The target is the U6 snRNA-associated Sm-like protein LSm5.

Target sequence: MNMAATPATNQSQLLPLELVDKCIGSRIHIVMKTDKEIVGTLLGFDDFVNMVLEDVTEFEITPEGRRITKLDQILLNGNNITMLIPGGEGPEV

Starting nanobody, numbered sequentially: DVQLVESGGGLVQPGGSLRLSCAASGFISSNSAMGWFRQAPGKEREFIGAIFLRTGTPFYAVSEKGRFTISRDNSKNTLYLQMNSLRPEDTAVYYCAAFVLKYDSGDYHRYWGQGTLVTVSS

Modelled complex:
């Protein structure tokens, strides 16, 4: 998890799963490997950080501009996630 | 091509129990999740809980605690919702859902059943 990733050589740090756990029932902003960003309400996740979300807004930056798509519920594969931002509203509000 | 059929709804007295079933047909990969939602008259649809099929570990809405249990029978391709200590406010149409990850490219598929009515009343 890039947001919680700190050098392993120091410090008290929050584990990525602890950050995700704090977001259950709340809005979360997810940056994907595929140049997409997802904002939604986190319903739950597993040990592989696969996630079920609802009330989702998907943001995609394309050469033609920003595309915004609304989705009711989705399942995200944890392998496609680059960064998690608790309480996020997306790249612009 | 995935179809979900709920059953087990009906009329029950307060304090009673019901077990709902969701029979799935078609291919549902182990990378999927399945779960339960409900919608009371005049209310928004409410998440109850779900299970990731690969791990078999259920998870529940923050507001749900202790009365409902989700389980799955892989040999019958069936998801269950055991509801105990039922109250009149549990009266709703209960829906089964499947969340199927199609490909890593971000294609998302969600399937709903038609619902089964649960009425809790004396």
């Amino acid at each position: 998890m890039n947001m919680a990733a700190t050098p392993a050589t120091n410090q008290s740090q929050l584990l990525p799963l602890e950050l995700v756990d704090k977001c259950i029932g709340s809005r979360i902003h997810i940056v994907m490997k595929t140049d997409k960003e997802i904002v939604g309400t986190l319903l739950g996740f597993d040990d592989f950080v696969n996630m079920v979300l609802e009330d989702v807004t998907e943001f995609e930056i394309t050469p033609e501009g920003r595309r915004i798509t609304k989705l009711d519920q989705i399942l995200l594969n944890g392998n496609n996630i680059t960064m998690l931002i608790p309480g996020g509203e997306g790249p612009e509000v | 091509d995935v179809q979900l059929v709920e059953s087990g709804g009906g009329l029950v007295q307060p304090g009673g129990s019901l077990r709902l079933s969701c029979a799935a047909s078609g291919f549902i990969s182990s990378n999927s999740a399945m779960g339960w939602f409900r919608q009371a008259p005049g209310k928004e649809r409410e998440f109850i809980g779900a299970i990731f099929l690969r791990t078999g570990t259920p998870f529940y809405a923050v507001s749900e605690k202790g009365r409902f249990t989700i389980s799955r029978d892989n040999s019958k391709n069936t998801l269950y919702l055991q509801m105990n200590s039922l109250r009149p406010e549990d009266t709703a149409v209960y829906y089964c859902a499947a969340f199927v990850l199609k490909y890593d490219s971000g294609d998302y598929h969600r399937y709903w059943g038609q619902g089964t009515l649960v009425t809790v009343s004396s």

All structures and outcomes here are computed predictions, and no binding was measured.

The first step makes F52Y in CDR2 and Y108V in CDR3, and scores far below the starting design. The binder's Phe52 lies against the target's Gly44 to Asp46, Asn50 to Val52 and Leu75, while its Tyr108 covers target Leu71 and Ile74. The variant cannot be placed reliably. An added hydroxyl in a snug site or the loss of a large ring could be responsible.

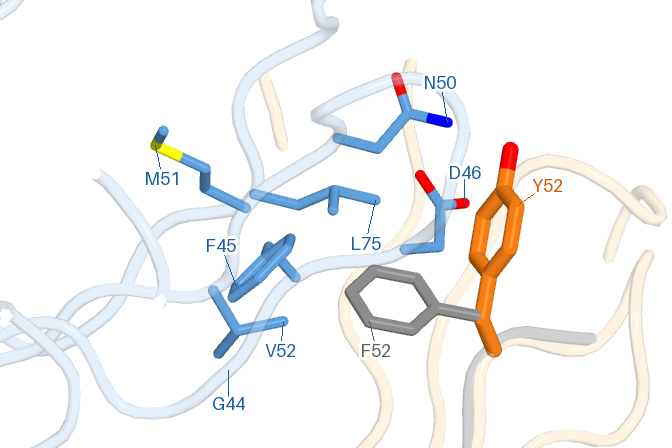
F52Y, with the old side chain gray, the new one orange and target residues, including Phe45, Asn50 and Val52, blue. Here and below, any dashes link polar atoms that lie close in one sampled model; only those that persist from model to model count as bonds in the text.

F52M with D104L, again made on the starting design, is predicted to be damaging. Methionine stays hydrophobic but gives up the flat, rigid face of the binder's Phe52, whereas its Asp104 has no consistent partner to lose. That makes position 52 the likelier cause, though there is no dependable model of the variant.

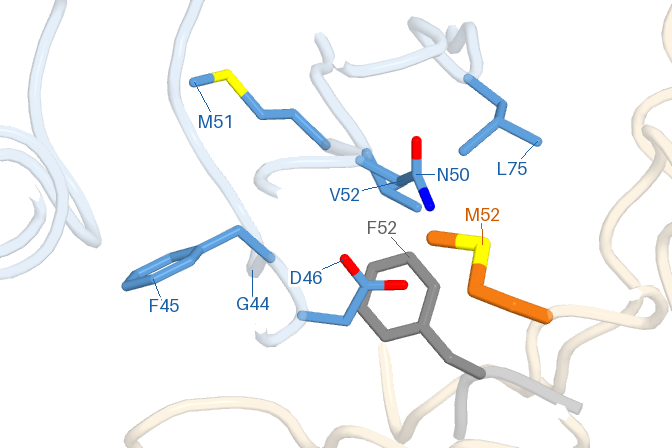
F52M beside target Gly44 to Asp46, Asn50 to Val52 and Leu75.

T55S with S105T scores above the starting design. The binder's Thr55 only grazes target Phe48, whereas Ser55 hydrogen-bonds to target Asp46, perhaps because its hydroxyl turns more freely without the neighbouring methyl group. In CDR3, Thr105 gives up a faint contact with target Lys36. The two effects are not separated, and both mutations carry forward in the best design so far.

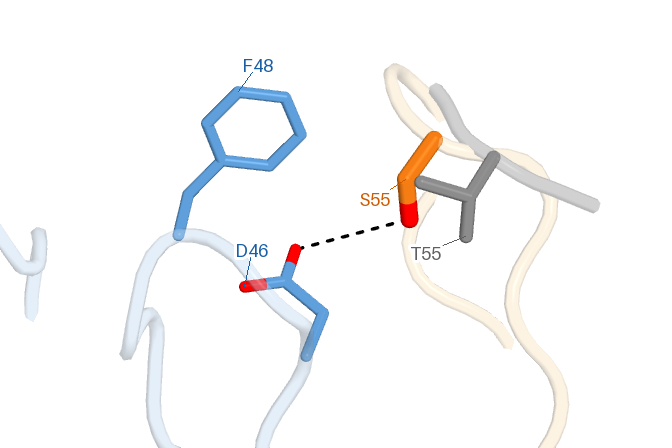
T55S with target Asp46 and Phe48.

The next step, A33I with F59V, is expected to reduce affinity. In CDR1, Ile33 presses on target Val52 and Leu75, which alanine hardly reaches. In CDR2, Val59 keeps target Leu43 and Val52 but loses Gly44. The nanobody shifts, gaining some contacts but parting its Val62 from target Ile24 and breaking the salt bridge from its Arg110 to target Asp72. The new packing apparently does not repay these losses.

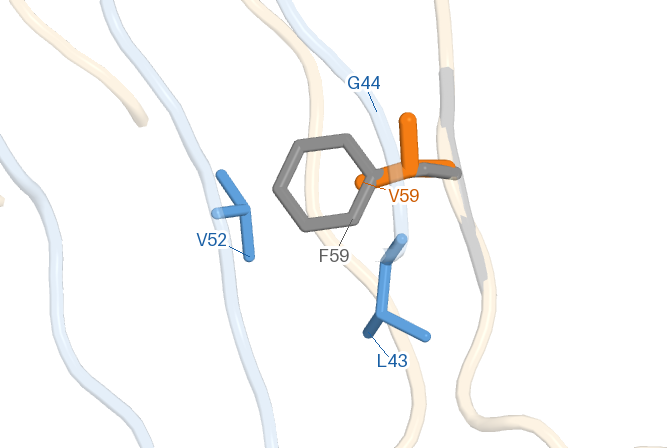
F59V with target Leu43, Gly44 and Val52.

Together, L101R and D104P are predicted to destabilize the complex. The binder's Leu101 rests on target Leu75 and Asn77, and its Asp104 now sits at the edge of target Asn77 and Asn80. No clear binding mode emerges for the variant. Arginine brings charge to a partly hydrophobic spot and proline restricts the CDR3 backbone, so either could be at fault.

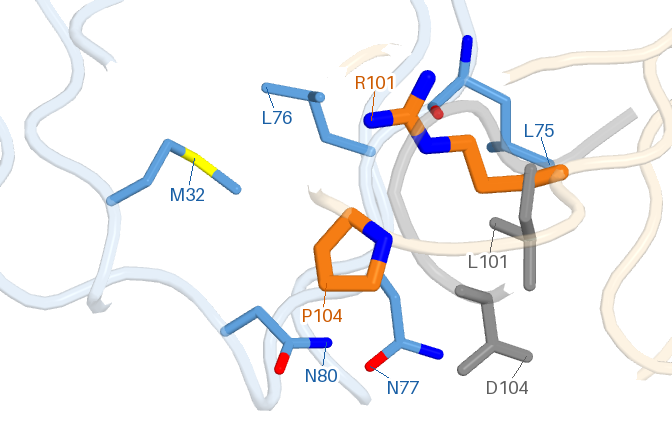
L101R and D104P near target Met32, Leu75 to Asn77 and Asn80.

L101V with R110Y scores far below the best design so far. The binder's Arg110 forms a salt bridge with target Asp72 and a hydrogen bond to target Gln73, and neutral tyrosine cannot replace the charge pair. Valine also has less reach than leucine toward target Leu75 and Asn77. Both explanations are inferred from the old contacts, since the variant's placement is uncertain.

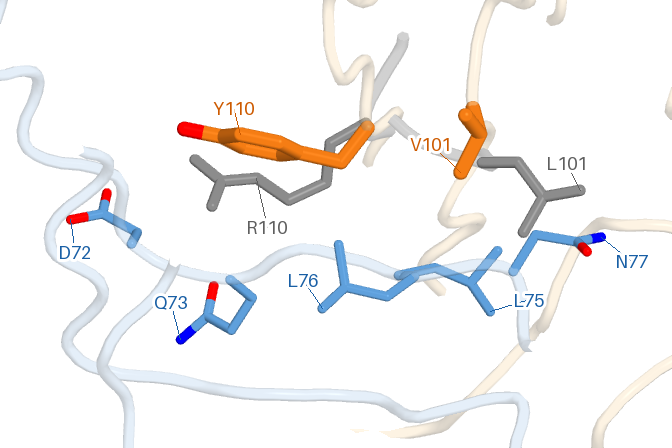
R110Y and L101V with target Asp72, Gln73 and Leu75 to Asn77.

Combining F59M and Y103I is predicted to be very harmful. The binder's Phe59 covers target Leu43, Gly44 and Val52. In the best design so far, its Tyr103 nestles among target Met32, Lys36, Ile38, Glu58 and Leu76, hydrogen-bonding to Glu58 and, through the backbone, to Asn80. The variant, which yields no trustworthy complex, lacks both rings and the hydroxyl, suggesting that hydrophobic character alone is insufficient for at least one site.

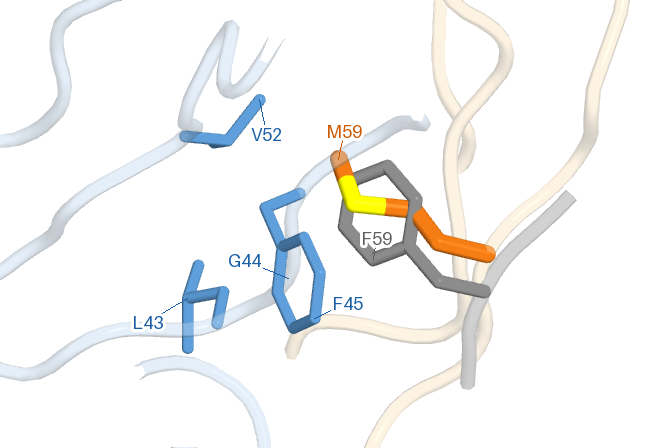
F59M against target Leu43 to Phe45 and Val52.

F52Y with Y103N is expected to reduce affinity sharply. Asparagine can form hydrogen bonds, but it is probably too short and polar to span the target surface from Met32 to Glu58 as the binder's Tyr103 does. Tyr52 again adds a hydroxyl to a closely surrounded ring. The new contacts cannot be read with confidence, so the loss cannot be divided between the mutations.

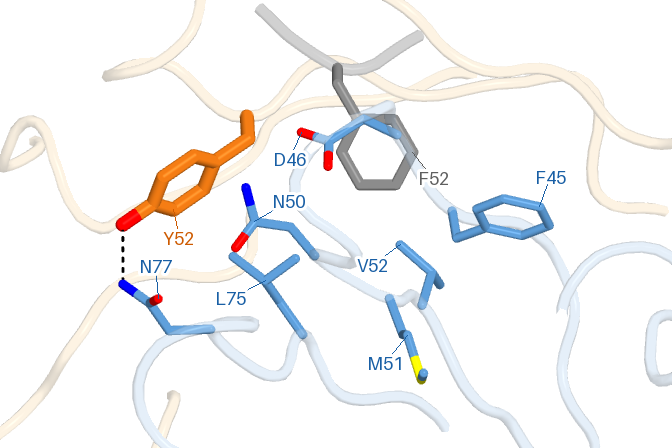
F52Y among target residues including Phe45, Asp46, Asn50 and Leu75.

In CDR1, N31Y and S32Y are predicted to be strongly damaging. The binder's Asn31 and Ser32 both just brush target Leu75, and with tyrosines in their place the nanobody finds no well-defined position. The rings may crowd the interface or reshape the loop. A light contact does not necessarily mean there is room to fill.

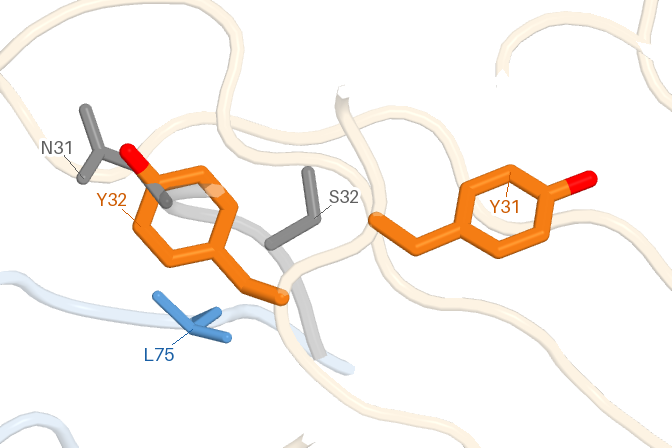
S32Y and N31Y near target Leu75.

The step pairing F52H with F99L scores far below the best design so far. Histidine keeps a ring at binder position 52, but offers a smaller, more polar one to the patch around target Phe45 and Val52. Leucine removes the CDR3 ring that leans on target Gln73. Lost packing is a plausible cause, although the variant's geometry remains unresolved.

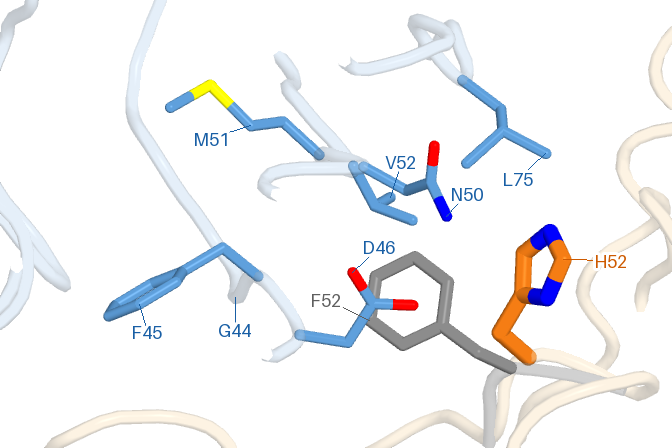
F52H with target Gly44 to Asp46, Asn50 to Val52 and Leu75.

A33V with Y103I is predicted to be harmful. The binder's Val33 makes fuller contact with target Val52 and Leu75, but its Ile103 has no lasting contact, losing the tyrosine's packing and the hydrogen bonds to target Glu58 and Asn80. Elsewhere, binder Phe99 gains target Leu75, while binder Phe52 loses target Met51 and Leu75. The vacated tyrosine site seems to outweigh the gain in CDR1.

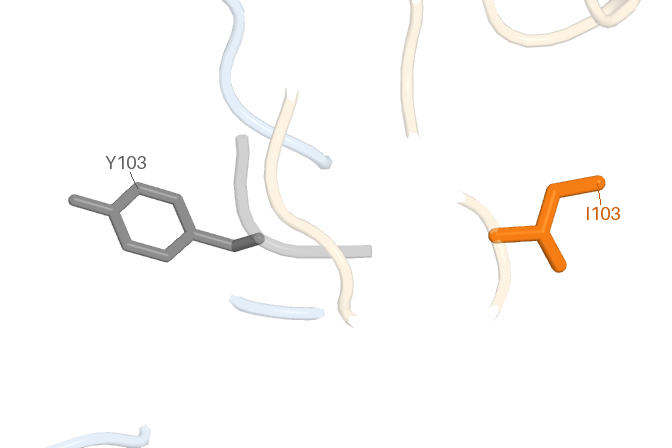
Y103I, with no target residue near enough to be drawn.

Introducing F99H and L101D is predicted to destabilize the complex. The binder's His99 meets target Ile74 and Leu75 and hydrogen-bonds to the Leu75 backbone, while its Asp101 trades leucine's packing for a hydrogen bond to target Asn80. The nanobody also moves, drawing its Phe52 away from target Gly44, Phe45 and Asp46. New polar contacts appear to be poor compensation for disturbing that patch.

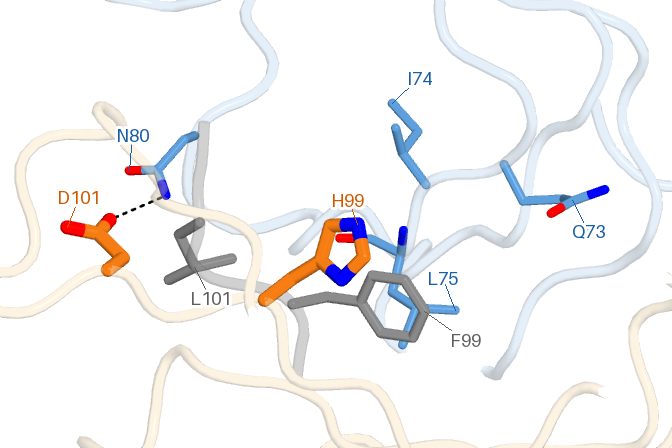
F99H and L101D with target Gln73 to Leu75 and Asn80.

L101Y with R110H scores below the best design so far. Despite its size, the binder's Tyr101 only skims target Leu75 and no longer rests on Asn77. Its His110 stays against target Gln73 and hydrogen-bonds to that backbone, but the salt bridge to target Asp72 is gone, as expected of a shorter, mostly uncharged side chain. Either loss could explain the result.

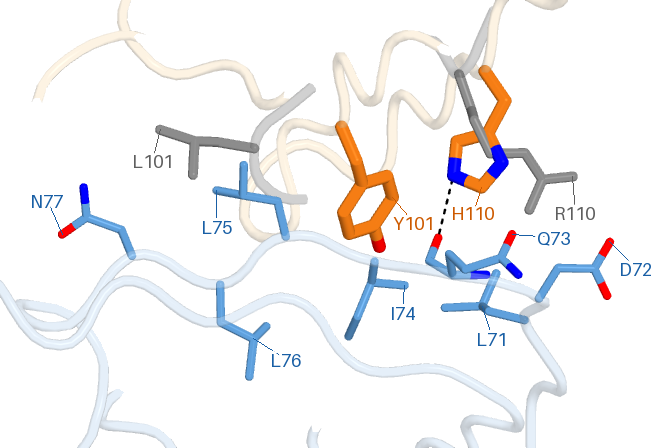
R110H and L101Y along target Leu71 to Asn77.

F52H and F59Y together are expected to reduce affinity greatly. The original binder rings share the patch around target Gly44 and Val52, and both replacements are more polar. With no credible arrangement for the variant, the cost of burying those polar groups is only a possible explanation, but keeping both positions aromatic is not enough here.

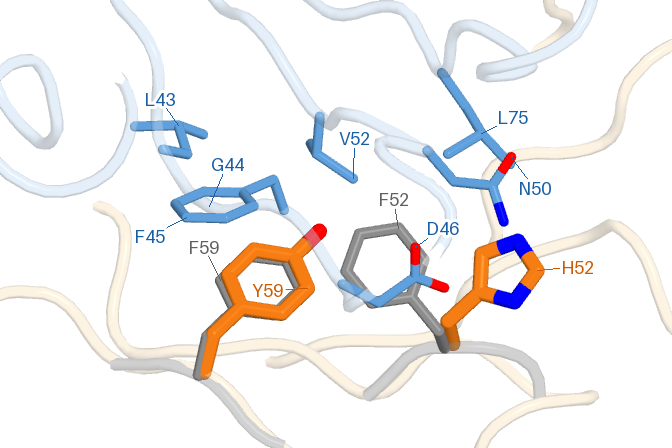
F52H and F59Y over target Leu43 to Asp46, Asn50, Val52 and Leu75.

S55T with L101F is predicted to be highly advantageous. The binder's Phe101 keeps leucine's contacts with target Leu75 and Asn77 and extends to Asn50 and Leu76. Binder Phe99 also gains target Leu75, while binder Phe52 lets go of target Met51 and Leu75. Position 55 returns to threonine and gives up its hydrogen bond to target Asp46, so that bond is dispensable in this setting. The broad, nonpolar ring at 101 is the likelier source of the gain, though it is not tested alone. This variant, which retains S105T, becomes the best design so far.

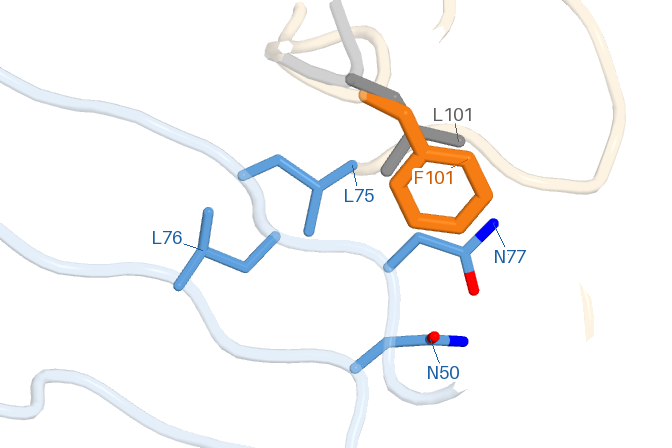
L101F with target Asn50, Leu75, Leu76 and Asn77.

Y103N with D104H scores far below this new design. Before the change, the binder's Tyr103 occupies its site beside target Glu58, and its Asp104 hydrogen-bonds to target Asn77 and Asn80. Neither replacement holds a steady contact. The neighbouring binder Lys102 also loses target Ile74 and its backbone hydrogen bond with target Leu75, suggesting that this stretch of CDR3 loosens as a unit.

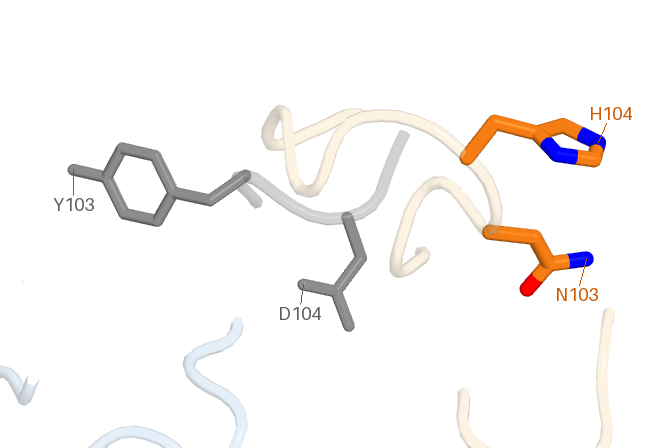
Y103N and D104H, with no target residue within drawing distance.

F52I with F101Y is predicted to destabilize the complex severely. Branched isoleucine cannot reproduce the flat face that the binder's Phe52 presents to target Gly44 to Asp46. Tyrosine adds a hydroxyl where binder Phe101 fits between target Asn50 and Leu75 to Asn77. The modelled placement is too uncertain to show which matters, although Tyr101 also made little contact when paired with R110H.

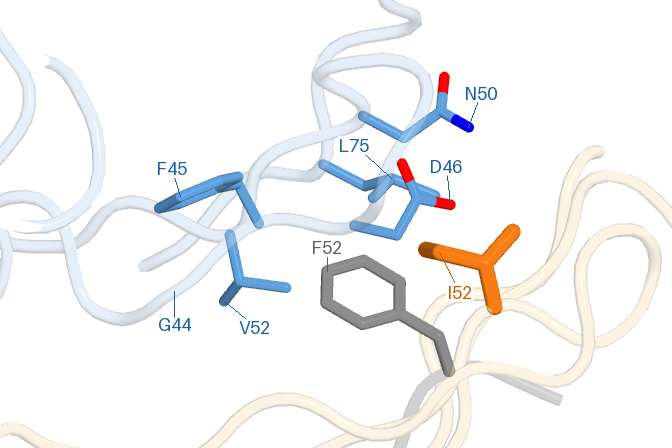
F52I beside target Gly44 to Asp46, Asn50, Val52 and Leu75.

The combination of N31P and F101T is predicted to be very damaging. The binder's Pro31 loses only a glancing contact with target Leu75, but its Thr101 retains just a trace of the ring's packing. Binder Lys102 again loses its backbone bond to target Leu75, and binder Tyr103 slips off target Ile38, despite added contacts at binder Ser32 and Phe99. The ring at 101 may therefore help to seat its neighbours.

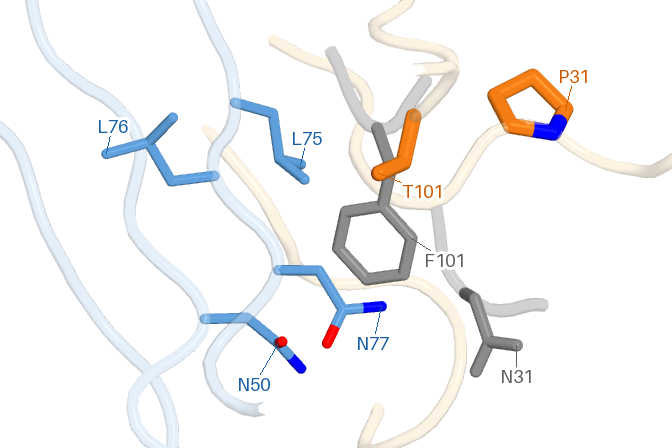
F101T and N31P with target Asn50 and Leu75 to Asn77.

F99R with R110P scores far below the best design so far. Arginine puts a charge where the binder's Phe99 lies on target Gln73 and Leu75. Proline removes the side chain that pairs with target Asp72 and may distort the base of CDR3. These remain inferences, as the variant has no convincing fit to the target.

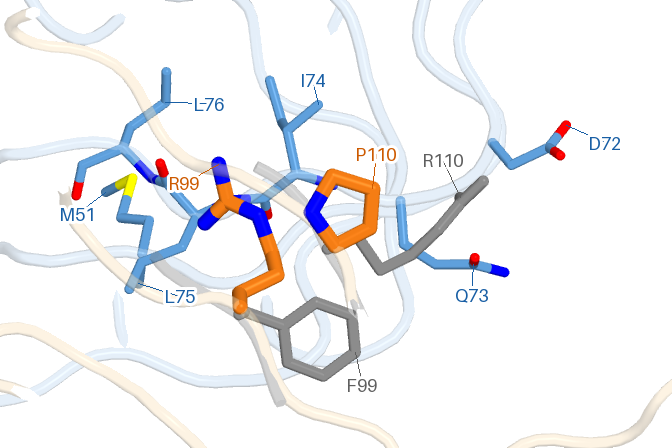
F99R and R110P near target Met51 and Asp72 to Leu76.

The best design overall comes from the S55T and L101F step and differs from the start only by L101F and S105T. It scores far above the starting design, and its interface is predicted with moderate confidence.

Final sequence: DVQLVESGGGLVQPGGSLRLSCAASGFISSNSAMGWFRQAPGKEREFIGAIFLRTGTPFYAVSEKGRFTISRDNSKNTLYLQMNSLRPEDTAVYYCAAFVFKYDTGDYHRYWGQGTLVTVSS

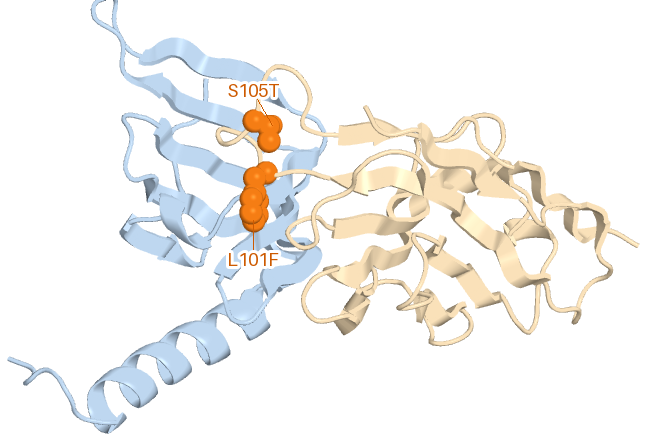
The whole final complex, with the target pale blue, the binder pale orange and the side chains that differ from the start as orange spheres.

The predictions favor a binder that covers two adjoining surfaces of LSm5. On the patch formed by target Leu43 to Asp46, Asn50 and Val52, they favor phenylalanine at binder positions 52 and 59. Around these rings, binder Phe47, Arg54 and Val62 meet target Leu43, Phe48 and Ile24 respectively, though their importance is untested.

Along target Asp72 to Asn80, the preferred CDR3 has nonpolar rings at 99 and 101, a backbone hydrogen bond from Lys102 to target Leu75, and a tyrosine at 103 that packs near target Met32 and Ile38 while bonding to Glu58. Binder Asp104 accepts hydrogen bonds from target Asn77 and Asn80, and binder Arg110 supplies the positive charge for target Asp72.

The predictions disfavor smaller or more polar replacements for the phenylalanines, the loss of Tyr103 or Arg110, added bulk at binder positions 31 to 33, and hydrogen bonds gained at the expense of existing packing. Because every step combines two mutations, each of these single-position preferences is an inference from paired outcomes and modelled contacts.